# Nanobody mutations against an archaeal PIN domain-containing protein

The binder, a nanobody, covers a mostly helical surface on an archaeal PIN domain-containing protein, where aromatic and aliphatic side chains lie among glutamates and other polar groups. All structures and outcomes here are model predictions, untested by experiment.

Target sequence: MNTYVIDAYAWVEYFNGSPLGELVQEIVEDSTNIIYTNIVTVAELASSYSRNRLSFEGECKILKTLSRFHYIDENFAFEAGILHAKLRKDRKHIGLADTFVLLTARKHKAKVVTGDEDFRGLKEVIMIK

Starting nanobody: QVKLQESGGGLVQPGGSLRLSCASSVPLSSFMIMGWYRQAPGKQRELVAGIFRRGKALYADSVKGRFTISRDDAKNTVFLQMNSLTTEDTAVYYCNAFEAKGFLSSDYWGQGTQVTVSS

Folding the sequences together gives this model.
């Protein structure tokens, strides 16, 4: 049994049906895996679909079916802010959304599945590209 | 055009079993998830079971342990084995398939098959 956090990049590849999305499919559709999605990733995906003038409603139901949402409470946000400041010393472009995803993975002893270069080199990250 | 055709519905006594089939006019790999919804009179349509391409299955709490969804890609068919039926399982059962490709997605629905559980 393995635990993963899927970020917006990886979910987009999965829903687009791209070659990179095939690795994501292997992970999220394996019933032996536990899948988390940080709630901020929902916002990122909804924004991405809306900028293309498309509805995310159907895909969001699938995302909720395949994964467990990790919500952001005050303590999580505080911890994430401190982690973000630390990460920026070596990763100038890492954002708060990336940091929420990473902190989610740490709290669940999980690995992040992503193609976002801001994650490359972190021990708890699986790069799909 | 995608077509989904259900079969296997009918009348059964409580405690009995039925097996529903949903035949697809296109390969099942075209769909991210296929499954079954049901709608009882006066109620909203609800998810019963779903199955992803790689075989991960999900079930409504009310049917977990009694129903089994499966797929046969060679026959382009999804099955719902329904065991230990109760009168509360009486509904029209609809096959559904969800396709996602690029940023586009579509739901496809069958016409429904009636399942009636009565003494």
């Amino acid at each position: 049994m393995n635990t993963y956090v899927i970020d917006a990049y990886a979910w987009v590849e999965y829903f687009n049906g791209s070659p990179l999305g095939e690795l994501v499919q292997e992970i999220v559709e394996d019933s032996t895996n536990i899948i988390y999605t940080n709630i901020v990733t929902v916002a990122e995906l909804a924004s991405s679909y809306s900028r293309n003038r498309l509805s995310f409603e159907g895909e969001c139901k699938i995302l909720k079916t395949l994964s467990r949402f990790h919500y952001i409470d005050e303590n999580f946000a505080f911890e994430a802010g401190i982690l973000h400041a630390k990460l920026r010393k070596d990763r100038k472009h890492i954002g708060l959304a990336d940091t929420f995803v990473l902190l989610t993975a740490r709290k669940h002893k999980a690995k992040v599945v992503t193609g976002d270069e801001d994650f490359r080199g972190l021990k708890e990250v699986i790069m799909i590209k | 055009q995608v077509k989904l055709q259900e079969s296997g519905g009918g009348l059964v006594q409580p405690g009995g079993s039925l097996r529903l089939s949903c035949a697809s006019s296109v390969p099942l790999s075209s769909f991210m998830i296929m499954g079954w919804y049901r709608q009882a009179p006066g109620k909203q349509r609800e998810l019963v079971a779903g199955i992803f391409r790689r075989g991960k299955a999900l079930y409504a709490d009310s049917v977990k342990g009694r129903f089994t969804i499966s797929r046969d890609d060679a026959k382009n068919t999804v099955f719902l084995q329904m065991n230990s039926l109760t009168t509360e399982d009486t509904a029209v059962y609809y096959c559904n398939a969800f396709e996602a490709k690029g940023f586009l997605s579509s739901d496809y629905w069958g016409q429904g098959t009636q399942v009636t559980v009565s003494s």

Numbering is sequential along each chain and follows no antibody scheme. Each trial mutates the template, the best design so far, in its binding loops (CDR1, CDR2 and CDR3).

Trial 1. Mutating R to Y at position 54, F to Y at position 98 and A to L at position 100 makes predicted affinity much lower. In the template, R54 in CDR2 lies against target Q25, E26 and E29. In CDR3, F98 covers target G58, E59 and I62, and A100 grazes target F15. The mutant cannot be placed reliably, and no single mutation can be blamed.

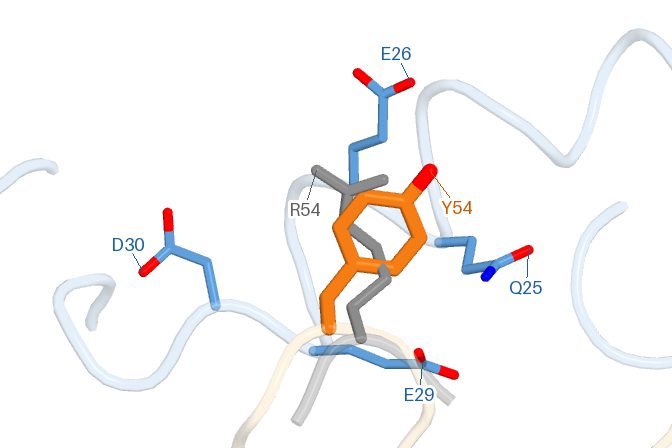
R to Y at position 54 near target Q25, E26, E29 and D30, with the old side chain gray, the new one orange and target residues blue. Dashes in these pictures mark polar contacts in a single prediction; the text counts only contacts that most of the models share.

Trial 2. With G to A at position 102 and L to Y at position 104, both in CDR3, the design ranks lower. A102 keeps a backbone hydrogen bond to target N16, and binder K101 gains one to target F15. However, Y104 only brushes target L54 and E59, whereas leucine rests against L54. Either mutation could carry the cost.

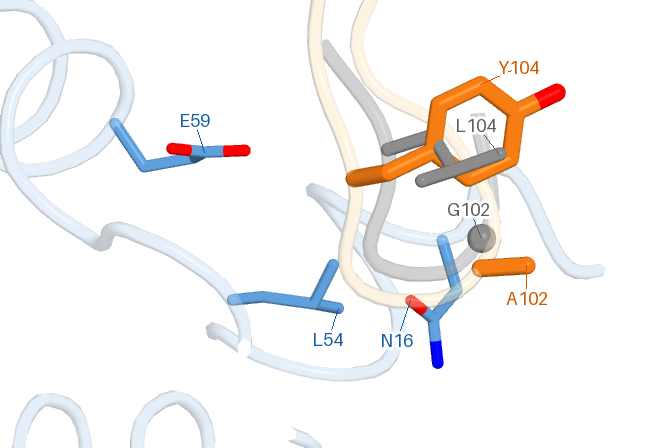
G to A at position 102 and L to Y at position 104, with target N16, L54 and E59.

Trial 3. The combination of F to W at position 98, F to W at position 103 and S to M at position 105 scores far below the template. No dependable complex emerges. The template's F103 meets target Y49, N52 and L54, while S105 hydrogen-bonds to target E59. Methionine lacks serine's hydroxyl, and the tryptophans may be too bulky.

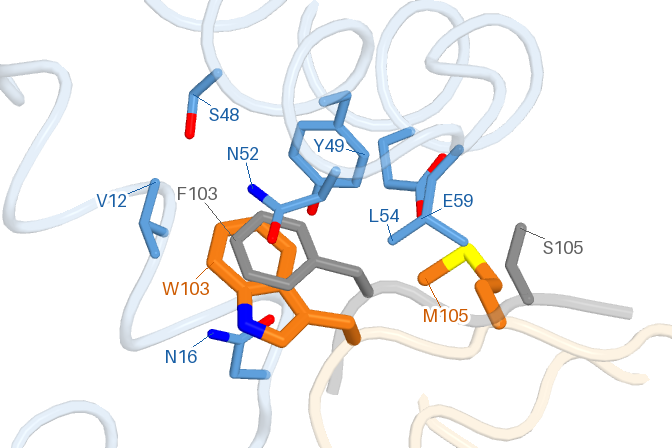
F to W at position 103 and S to M at position 105, with target Y49, N52, L54 and E59.

Trial 4. After M to K at position 32, A to G at position 100 and L to Q at position 104, the modelled interaction gets much weaker. The binding geometry becomes uncertain. M32 in CDR1 sits against target Y14, F15 and I62, so lysine plausibly brings a charge into a hydrophobic patch. Glutamine likewise offers a polar group to target L54.

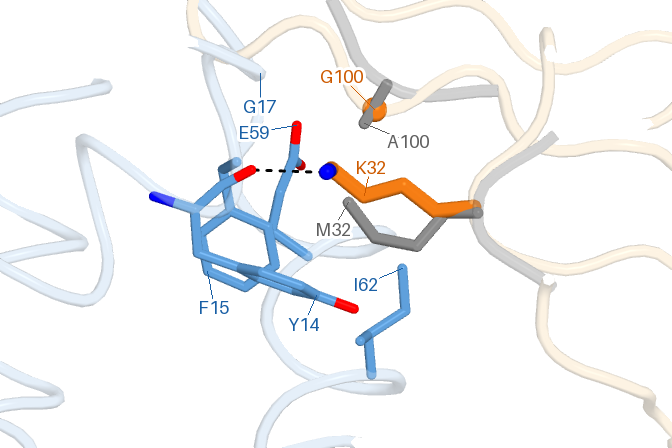
M to K at position 32 and A to G at position 100, with target Y14, F15, E59 and I62.

Trial 5. Changing L to F at position 58 in CDR2 lowers predicted affinity. Both side chains touch target T65, but binder F98 loses target G58 and E59, and binder L104 loses target L54. The larger ring may shift the nanobody at CDR3's expense, despite a new hydrogen bond from binder R53 to target Q25.

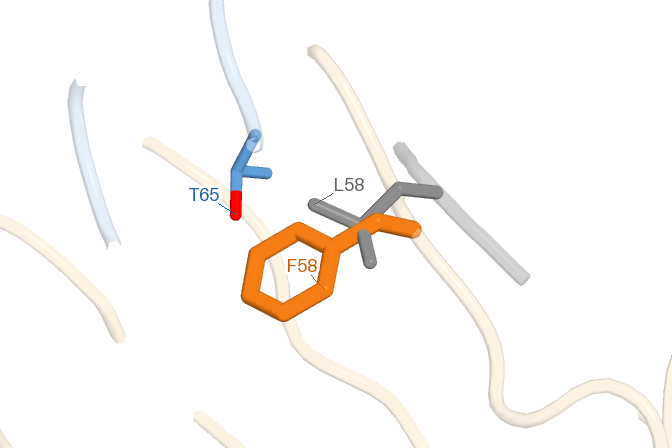
L to F at position 58, beside target T65.

Trial 6. F to S at position 98 ranks far lower, with no trustworthy bound arrangement. Serine is probably too small and polar to replace the ring over target G58, E59 and I62. A glycine in a helix leaves room that a flat aromatic side chain can fill.

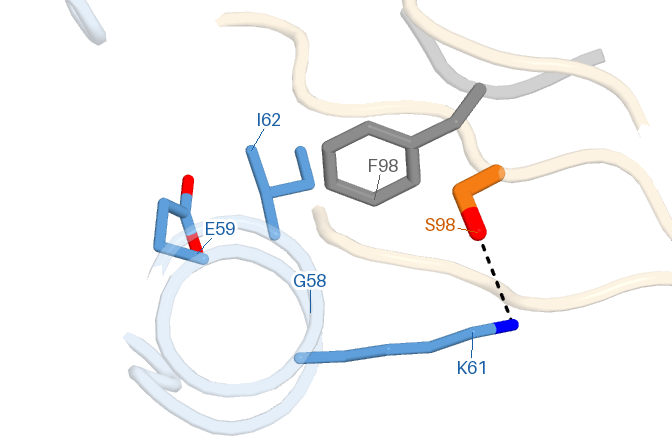
F to S at position 98, with target G58, E59, K61 and I62.

Trial 7. With F to M at position 103, the modelled interaction gets stronger. M103 retains the contacts with target Y49, N52 and L54 and adds a backbone hydrogen bond to target N16. Its flexible side chain may let the loop settle better while still supplying nonpolar surface. This design becomes the template.

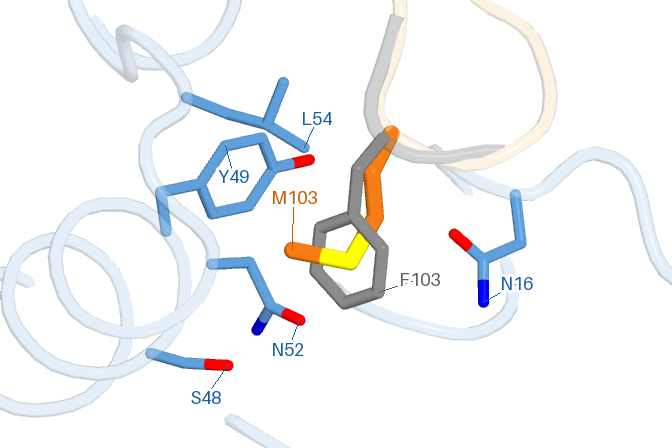
F to M at position 103, with target N16, S48, Y49, N52 and L54.

Trial 8. Together, M to V at position 32 and G to N at position 102 score above the template. V32 keeps target Y14 but gives up F15 and I62, and N102 preserves a backbone hydrogen bond to target N16. Binder A100 now presses on target F15, and binder R53 on target Q25. Binder K56 loses its hydrogen bond to target V28, and binder L58 eases off target T65. The loops seem to reseat, though neither mutation can be credited alone. Both carry forward.

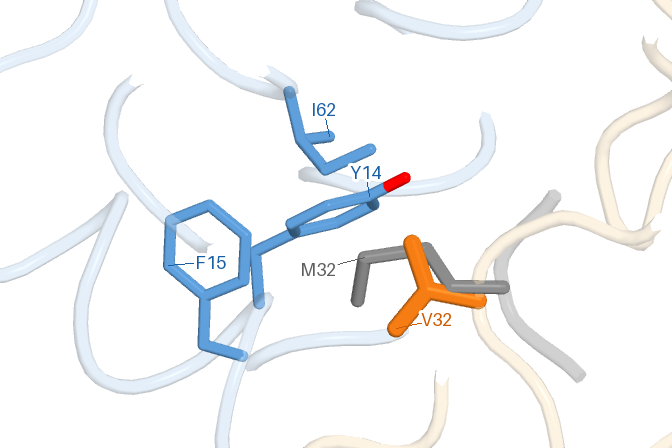
M to V at position 32, with target Y14, F15 and I62.

Trial 9. Mutating R to D at position 54, L to M at position 58 and L to I at position 104 gives much lower predicted affinity and no credible docking. In this template, R54 hydrogen-bonds to target Q25 and forms a salt bridge with target E26. Aspartate would likely be repelled by target E26 and E29, although the other mutations may contribute.

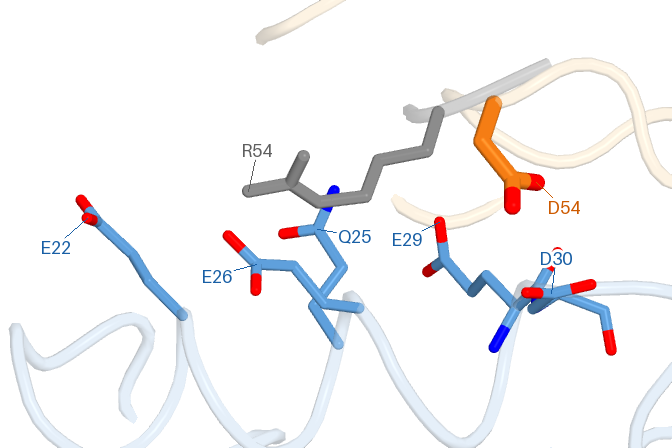
R to D at position 54, with target E22, Q25, E26, E29 and D30.

Trial 10. F to Y at position 52 in CDR2 ranks lower. Phenylalanine nestles against target E29, I62, T65 and L66; tyrosine keeps all but I62. Binder V32 picks up target I62 and binder L58 regains target T65, while binder L104 leaves target L54. The added hydroxyl probably fits poorly in this largely nonpolar site.

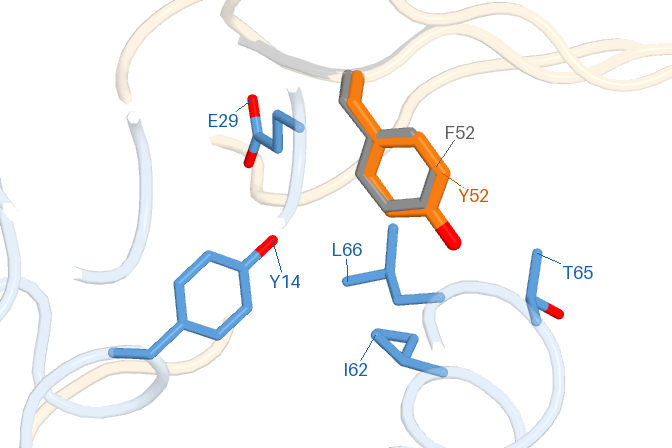
F to Y at position 52, with target Y14, E29, I62, T65 and L66.

Trial 11. V to I at position 32 leaves predicted affinity about the same. I32 reaches target F15 as well as Y14, and binder R53 gains a salt bridge with target E29. In exchange, binder K56 and A100 lose their packing against target L66 and F15, respectively, and binder N102 loses its bond to target N16. These changes appear to cancel, and the template keeps valine.

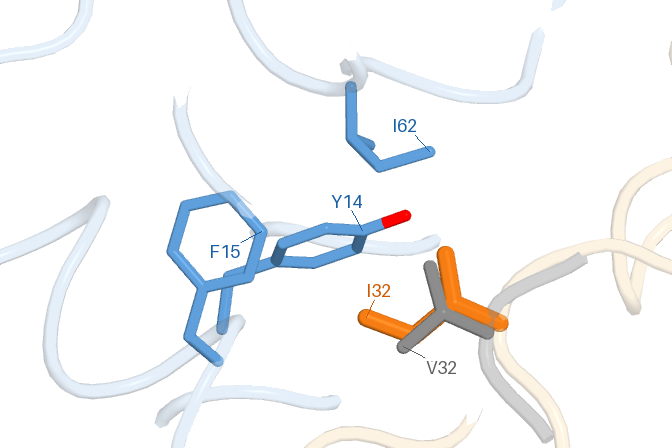
V to I at position 32, with target Y14, F15 and I62.

Trial 12. On changing R to H at position 54, the modelled interaction gets much weaker. Histidine maintains the hydrogen bonds to target Q25 and E29 but loses the packing and salt bridge with E26. Binder N102 also loses its bond to target N16, and new contacts elsewhere do not compensate. Shorter and mostly neutral, histidine likely suits this acidic patch less well than arginine.

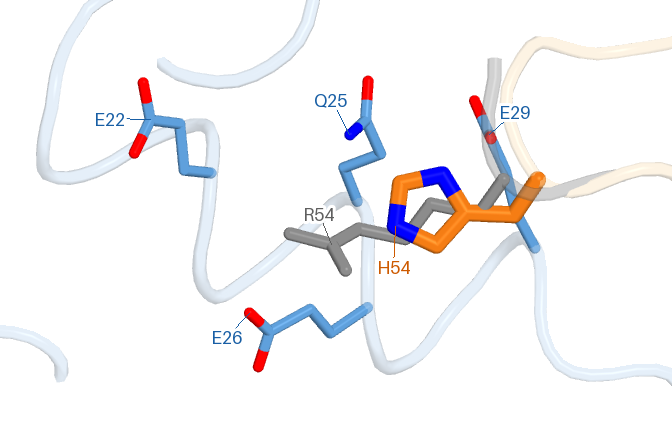
R to H at position 54, with target E22, Q25, E26 and E29.

Trial 13. F to I at position 52 scores far below the template, and its placement is unreliable. Hydrophobicity alone seems insufficient here: a branched side chain may not span target E29, I62, T65 and L66 as the ring does.

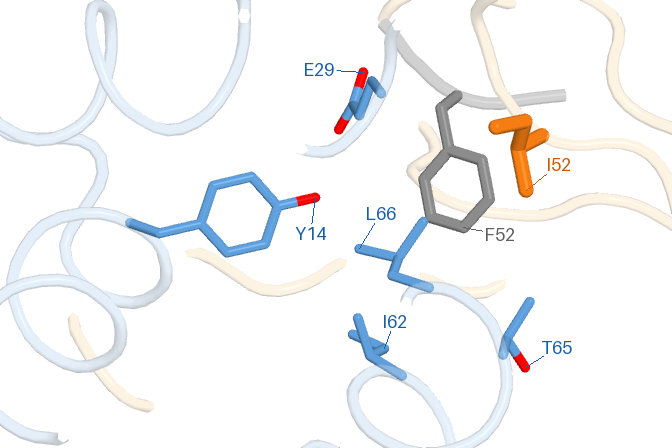
F to I at position 52, with target Y14, E29, I62, T65 and L66.

Trial 14. With F to Q at position 98 and S to R at position 105, the design ranks far lower and yields no convincing complex. Losing the ring over target G58 and I62 could suffice, as in trial 6. Arginine may also be too long for serine's place beside target E59.

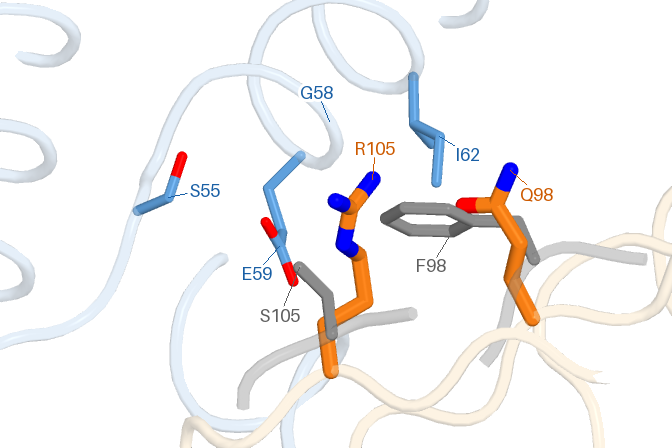
F to Q at position 98 and S to R at position 105, with target S55, G58, E59 and I62.

Trial 15. S to K at position 105 makes predicted affinity much lower. Lysine replaces serine's hydrogen bond to target E59 with a salt bridge and bonds to the backbone of target S55. Elsewhere, packing is gained at target I62 and T65 and lost at L66 and F15. These contacts do not explain so large a drop.

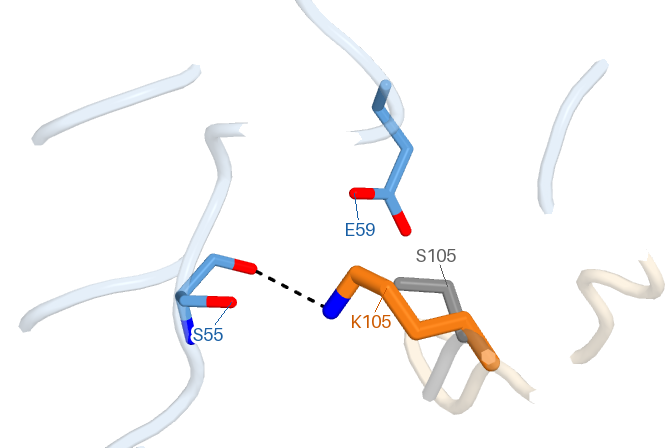
S to K at position 105, with target S55 and E59.

Trial 16. Combining K to L at position 56, A to S at position 100 and S to T at position 106 gives higher predicted affinity. L56 in CDR2 lies against target E29 and S31, where lysine meets E29 and L66. S100 stays on target F15 and adds packing and a hydrogen bond with target E59. Binder position 106 makes no lasting contact before or after. Binder V32 gains target I62, while M103 and L104 release target L54. The new hydrogen bond plausibly helps, but its share is not isolated. All three mutations are kept.

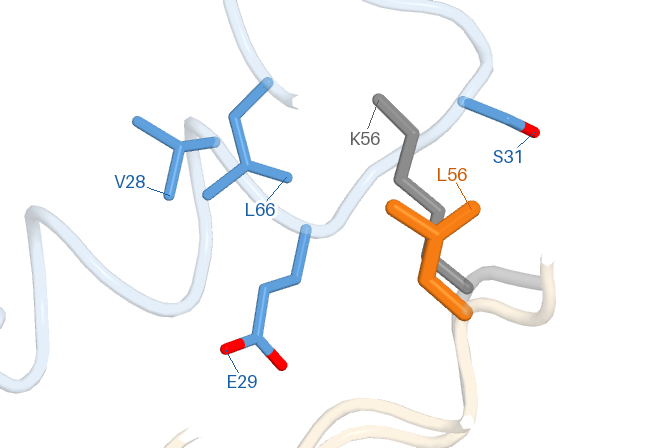
K to L at position 56, with target V28, E29, S31 and L66.

The best design comes from trial 16 and ranks far higher than the start. It carries V32, L56, S100, N102, M103 and T106, and its interface is predicted with confidence.

Final nanobody: QVKLQESGGGLVQPGGSLRLSCASSVPLSSFVIMGWYRQAPGKQRELVAGIFRRGLALYADSVKGRFTISRDDAKNTVFLQMNSLTTEDTAVYYCNAFESKNMLSTDYWGQGTQVTVSS

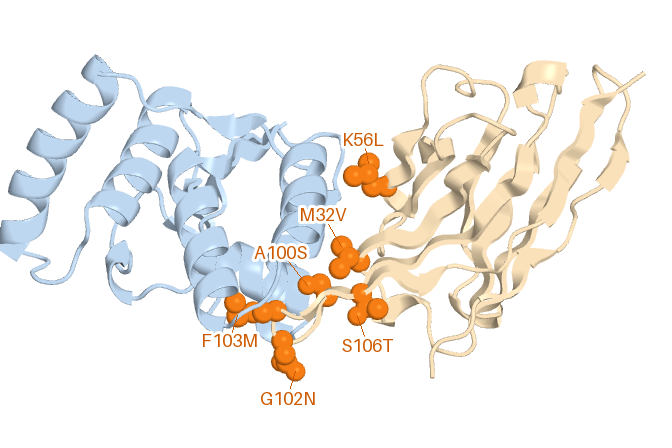
The final complex, with the target pale blue, the binder pale orange and side chains that differ from the start as orange spheres.

Against this target, the predictions favor phenylalanines at binder positions 52 and 98, both meeting target I62, and a long, positive arginine at 54 beside target Q25, E26 and E29. Binder position 32 suits valine or isoleucine against target Y14, and position 103 does better with flexible methionine than with phenylalanine near target Y49. Small hydroxyl side chains at binder positions 100 and 105 hydrogen-bond to target E59, while the backbone of N102 engages target N16. The binder's L56, S100, N102 and T106 are supported only as parts of combinations.

The predictions disfavor removing the ring at binder position 52 or 98, adding a hydroxyl at 52, and placing histidine at 54 or phenylalanine at 58. They also disfavor lysine at 105, even though it forms a salt bridge.